# Substitutions in a minibinder against a DUF3052 domain-containing protein

The target is a DUF3052 domain-containing protein.

Target sequence: MAEDIYQDMIRRQPVSATADHAEERTNPAARLGFQPEQVVQEIGFDDDVDQELREAIEEVIGSELVDEEYDDVADAVVLWFRDEDGDLTDALVDATTYVEEGGTILLLTPKTGRDGYVEPSDISEAATTAGLSQTKSVSVGKDWSGSRLATPKAAKSKR

Starting binder sequence: HSESRLFRYAMTNVRLYKRTGRMIRELIEEARRGYGMSEEEYRENLDFLLQHYRSVERRIARAMEQLRRMPGAEEELREVIELLNQ

Predicted complex (target, then binder):
């Protein structure tokens, strides 16, 4: 039993590991694709964020979300965006500069009826303009909607 | 701390501005060393970073102007200017 789980974790890349799938179903952040030991950049933090989601993500990755003082690339970005925060396309382009090539951006926007609500068509348009592929909408709790966006091959400097 | 959202936005963009500037300098230095980047890749990367740099600069200017008009935001504005000048 424990050895089977351990062997699956060692292989990590194969899908279909039974224990891995069961843990993903238990933790909502694992269903969003976050993995242990990832560095996850948070953008747009404010008093209205979903703290339970933040804690769930931190539990999966094993560390705190990094803020704007983090001066390196991240494996993924969590972007909290309200309509009054400015231009969504700009925010998505900014997010691409924080994340590794092939990483994902989880865009979190207020649900219908809340201040700062962002229309799904605006999300699709901004993502396309920013060169991102929207893979799916995800349920992330009572107050926020999630959109997973895949980054393209982006321009980058060698380190 | 009860920092305004506009102040946090301004500070975030100042940090992004500095980060983007470092990325530009690193790209230029990498190209000078003849590291295996094609001329086309170099131009595309540089154009993207420069456009991003200018966009962020405009956001900072706009945010500072908004802070200047806000009663009670004088210390916040000073802090943004200080970080920008570092």
């Amino acid at each position: 039993m424990a050895e089977d789980i351990y062997q699956d974790m060692i292989r990590r890349q194969p899908v279909s590991a039974t224990a891995d799938h069961a843990e993903e179903r238990t933790n909502p952040a694992a269903r969003l694709g976050f993995q242990p030991e990832q560095v996850v950049q948070e953008i747009g933090f404010d008093d209205d964020v979903d703290q339970e989601l933040r804690e769930a993500i931190e539990e999966v990755i094993g560390s705190e979300l990094v803020d704007e003082e983090y001066d390196d690339v991240a494996d993924a970005v969590v972007l909290w965006f309200r309509d009054e925060d400015g231009d969504l396309t700009d925010a998505l382009v900014d997010a691409t500069t924080y994340v590794e090539e092939g990483g994902t951006i989880l865009l979190l926007t207020p649900k219908t009826g809340r201040d700062g609500y962002v229309e799904p068509s605006d999300i699709s348009e901004a993502a396309t303009t920013a060169g991102l592929s929207q893979t799916k909408s995800v349920s992330v709790g009572k107050d926020w909607s999630g959109s997973r966006l895949a980054t393209p091959k982006a321009a980058k400097s060698k380190r | 701390h009860s920092e305004s959202r506009l102040f946090r936005y301004a500070m975030t963009n100042v940090r992004l501005y500095k980060r983007t500037g470092r990325m530009i300098r690193e790209l230029i230095e990498e190209a000078r060393r003849g590291y295996g980047m094609s001329e086309e890749e170099y131009r595309e990367n540089l154009d993207f970073l420069l456009q991003h740099y200018r966009s962020v600069e405009r956001r900072i200017a706009r945010a500072m102007e908004q802070l200047r008009r806000m009663p009670g935001a004088e210390e916040e504005l000073r802090e943004v200017i200080e970080l920008l000048n570092q």

All complex structures and effects on binding described here are computed predictions, not measurements.

## Round 1. T12->M + Y35->E

Binder T12, in helix 1, only grazes target E68, and binder Y35, in a loop, has no lasting contact. Predicted affinity is essentially unchanged, so the starting design remains the incumbent. M12 rests against target E68, but binder R15 and R59 lose salt bridges to target E68 and D90, respectively, and binder F48 leaves target T97. Gains and losses may cancel.

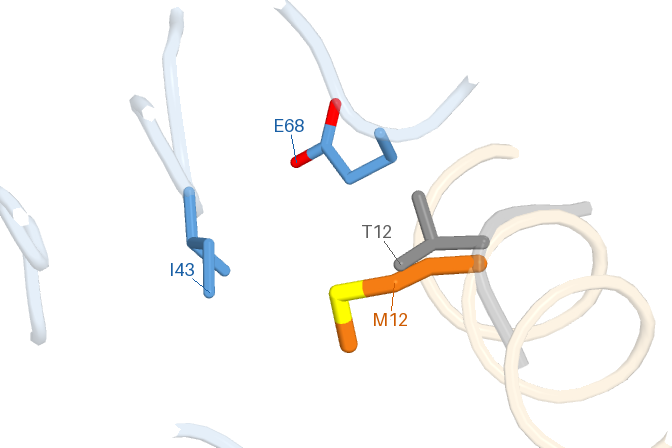
T12->M beside target I43 and E68, with the old side chain gray, the new one orange and target residues blue. In every panel, a dashed line is a polar contact in that particular model; only those that persist from model to model count as bonds in the text.

## Round 2. Y9->R

Binder Y9, in helix 1, makes marginal contact with target D85. The substitution is expected to enhance affinity and is kept. R9 packs against target D85 and forms a salt bridge with it, while binder H52 gains packing on target V93 and D94. A positive charge probably suits this acidic patch better than a neutral ring.

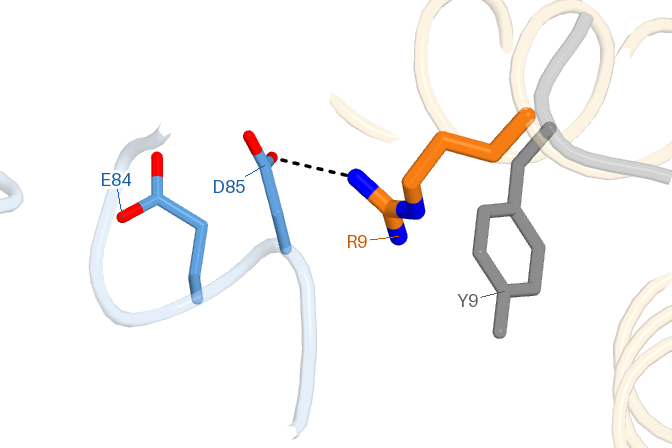
Y9->R beside target E84 and D85.

## Round 3. T12->F + N45->R

In the incumbent, T12 lies against target E68, while N45, in helix 2, has no consistent partner. Higher affinity is expected, and both substitutions carry forward. F12 contacts target I43, E68 and Y98, whereas R45 remains unengaged. Burial of nonpolar surface by the ring is a plausible cause, although neither substitution is tested alone.

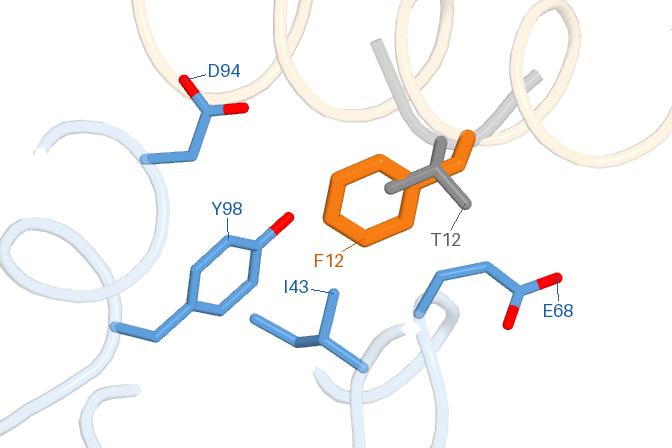
T12->F among target I43, E68, D94 and Y98.

## Round 4. F12->R + R19->P

Binder F12 sits against target I43, E68 and Y98. Binder R19, further along helix 1, hydrogen-bonds to target T97 and the D72 backbone and leans on Y98. The pair is expected to reduce affinity sharply and is discarded. No reliable binding arrangement emerges. Proline may distort the helix as well as remove those hydrogen bonds, and arginine may replace the ring poorly.

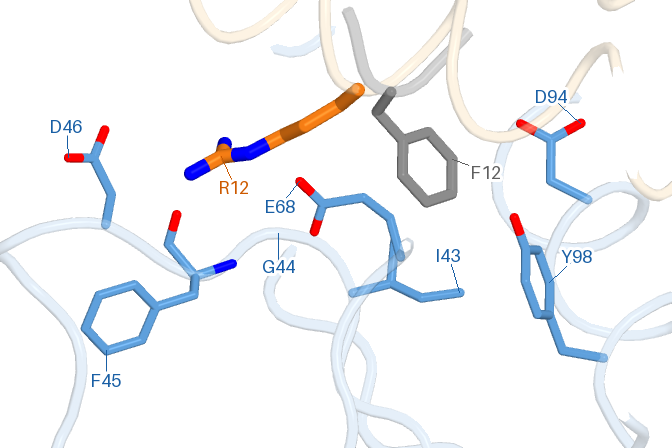
F12->R overlaid on the earlier design's pose, near target I43, E68 and Y98.

## Round 5. N13->K + R59->N

Binder N13, in helix 1, brushes target D94, and binder R59, in helix 2, forms salt bridges with target D90 and D94. A large reduction in affinity is expected, so the incumbent stands. K13 pairs with target D94, while N59 hydrogen-bonds to target D90. These contacts may be a poor exchange for one arginine spanning both carboxylates, though the two effects are not separated.

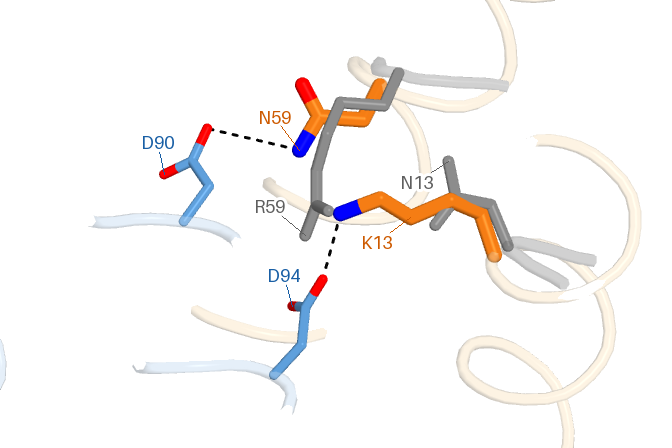
N13->K + R59->N beside target D90 and D94.

## Round 6. R22->M

Binder R22, in helix 1, forms a salt bridge with target D71. Methionine here is expected to reduce affinity greatly and is not retained. M22 makes no persistent contact, suggesting that the position needs charge and that a long side chain alone is insufficient.

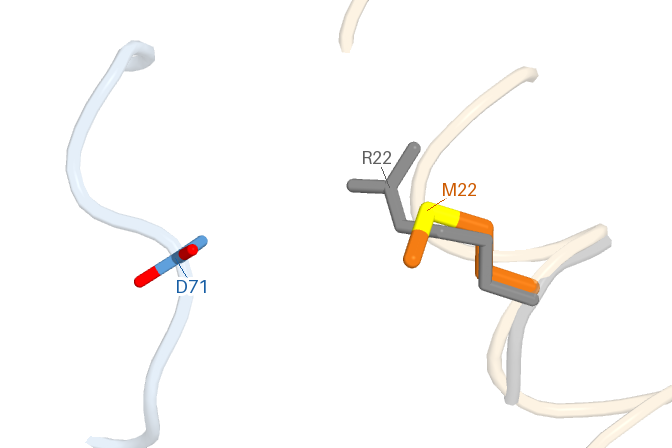
R22->M beside target D71.

## Round 7. F48->H + V56->R

On binder helix 2, F48 covers target V93 and T97, and V56 just reaches target D94. Expected affinity falls steeply, and neither substitution is kept. The complex is too uncertain to assign new contacts. A more polar ring at 48 or crowding by arginine at 56 could be responsible.

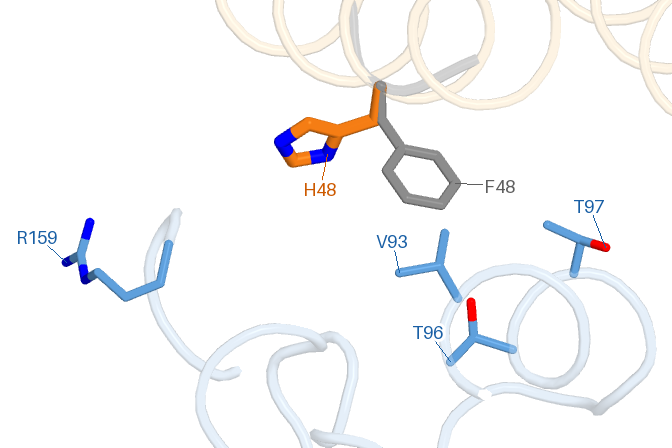
F48->H overlaid on the earlier design's pose, near target V93, T96 and T97.

## Round 8. H1->M + F12->W

The binder's N-terminal H1 has no stable contact, while its F12 meets target I43, E68 and Y98. Together the substitutions are expected to reduce affinity, leaving the incumbent in place. M1 packs against target D85, and W12 keeps target I43 and E68 but loses Y98. Binder R19 gains a hydrogen bond to the target Y70 backbone, but binder R59 releases target D90. The larger indole may fit less well.

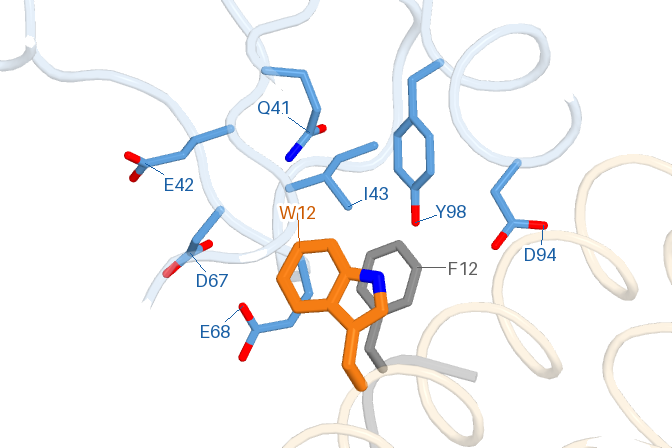
F12->W among target residues including I43, E68 and Y98.

## Round 9. R59->H

Binder R59 lies against target D90 and pairs with both D90 and D94. This single change is expected to reduce affinity severely and is dropped. No dependable pose is obtained. Histidine, shorter and mostly neutral, probably cannot bridge the two acids, consistent with the asparagine variant in round 5.

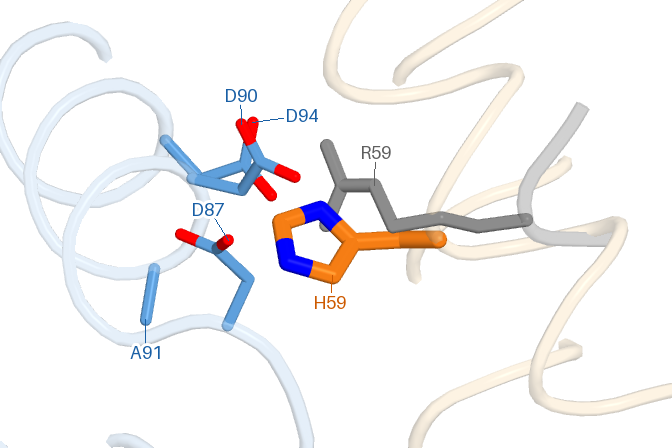
R59->H beside target D87, D90, A91 and D94.

## Round 10. T20->L

Binder T20, in helix 1, has no regular contact with the target. Leucine is expected to enhance affinity, and this variant becomes the incumbent. L20 only skims target T97, against which binder L16 now packs. Meanwhile, binder F48 leaves target V93 and T97, and binder R59 loses its packing on target D90. These mixed changes do not clearly explain the gain.

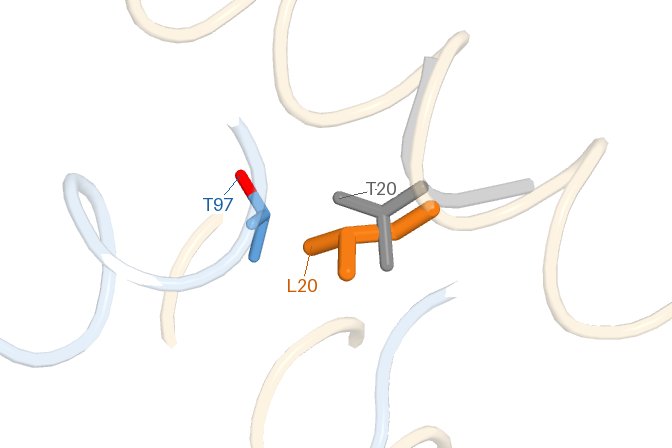
T20->L beside target T97.

## Round 11. R19->A

Binder R19 hydrogen-bonds to the backbone of target D72 and T97 and rests on Y98. Truncating it is expected to reduce affinity drastically, so arginine stays. The variant cannot be placed on the target with confidence. Because alanine favors helices, the likely cause is loss of the side chain's contacts.

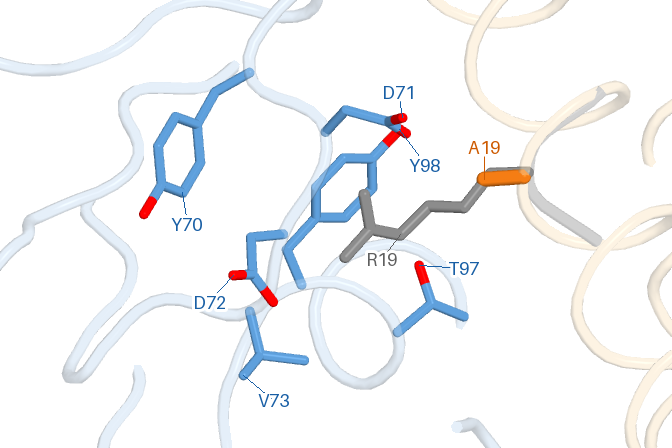
R19->A overlaid on the earlier design's pose, near target D71, D72, T97 and Y98.

## Round 12. R8->N

Binder R8, in helix 1, forms a salt bridge with target D46. Little change in affinity is expected, and the incumbent is retained. N8 finds no steady partner. This bridge appears dispensable, perhaps because binder R5 can also pair with target D46.

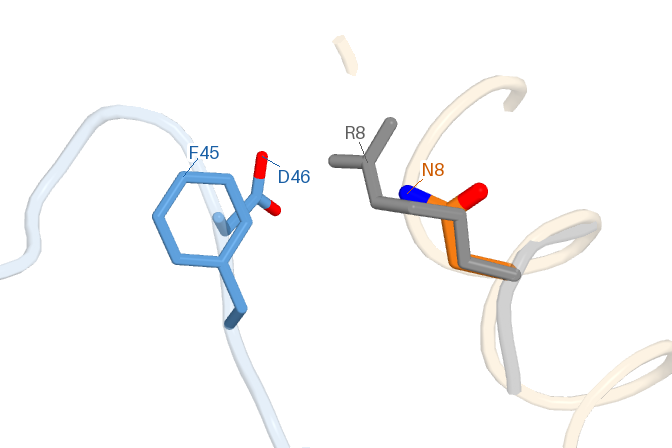
R8->N beside target F45 and D46.

## Round 13. R8->L + F12->L

In the incumbent, R8 pairs with target D46, and F12 contacts target I43 and Y98. The combination is expected to reduce affinity and is set aside. L8 makes no lasting contact, and L12 touches target I43 and E68 but not Y98. Since losing the R8 bridge is tolerated in round 12, removal of the ring is the likelier cause.

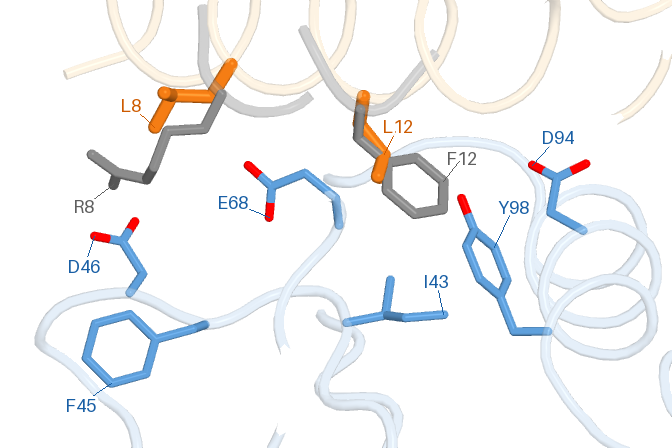
R8->L + F12->L near target I43, D46, E68 and Y98.

## Round 14. H1->M + N13->K

Binder H1 lacks a consistent partner, and binder N13 lightly touches target D94. Enhanced affinity is expected, and both substitutions enter the incumbent. The pose shifts, with M1 against target D85 and K13 unengaged. Binder R19 gains a salt bridge to target D71, and binder R59 regains packing on target D90. However, binder R9 approaches the like-charged target R82, and binder R15 stops packing on target E68.

The benefit may come partly from repositioning and cannot be assigned to either substitution. Each appears earlier in an unfavorable pair, showing that a joint result need not describe its parts.

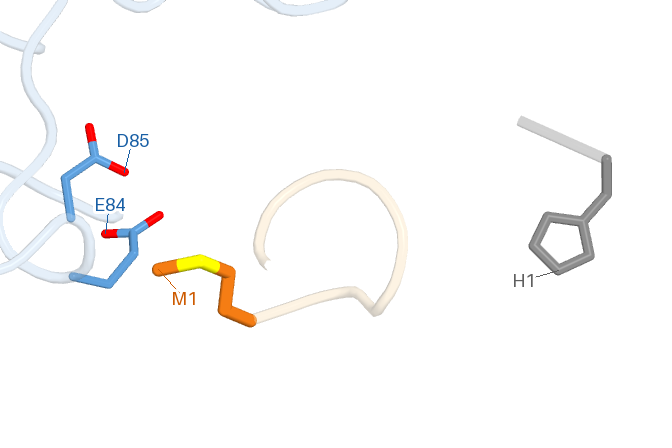
H1->M near target E84 and D85, with the old binder overlaid on the new pose.

## Round 15. F12->Y

Binder F12 nestles against target I43, E68 and Y98. Adding a hydroxyl is expected to reduce affinity substantially, so phenylalanine remains. Y12 keeps the same partners in a shifted pose, and binder R15 regains packing on target E68. The contacts do not explain this large loss, although partly burying a hydroxyl could be costly.

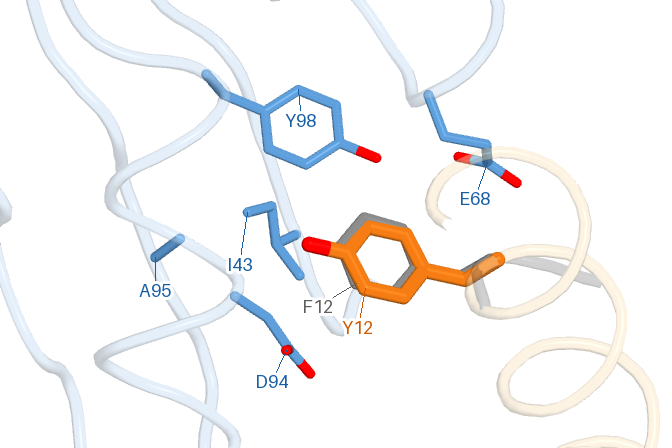
F12->Y near target I43, E68, D94 and Y98, with the old binder overlaid on the new pose.

## Final design and interface preferences

The best design overall is that of round 14, carrying H1->M + Y9->R + T12->F + N13->K + T20->L + N45->R. Its interface is confidently modelled, and its expected affinity is far above that of the start.

Final binder sequence: MSESRLFRRAMFKVRLYKRLGRMIRELIEEARRGYGMSEEEYRERLDFLLQHYRSVERRIARAMEQLRRMPGAEEELREVIELLNQ

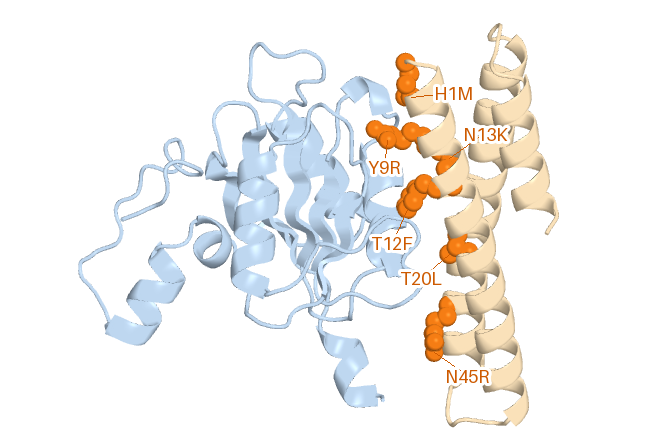
The final complex, with the target pale blue, the binder pale orange and side chains that differ from the start as orange spheres.

The predictions favor arginines matched to this target's acidic surface, surrounding a small nonpolar center. Support is strongest for binder R19 at the target D72 and T97 backbone, R22 at target D71, R59 between target D90 and D94, and R9 at target D85. Binder R8 appears replaceable. Binder R5, R15, L16 and H52 also contact the target but are never varied.

At the center, the predictions favor phenylalanine at binder position 12, against target I43, E68 and Y98, with leucine at binder position 20 near target T97. Binder M1, K13 and R45 are supported only as members of pairs. The predictions disfavor the neutral replacements tried at binder positions 19, 22 and 59, and tyrosine at 12. Variants with tryptophan, leucine or arginine at 12 also have lower expected affinity, although each carries a second substitution.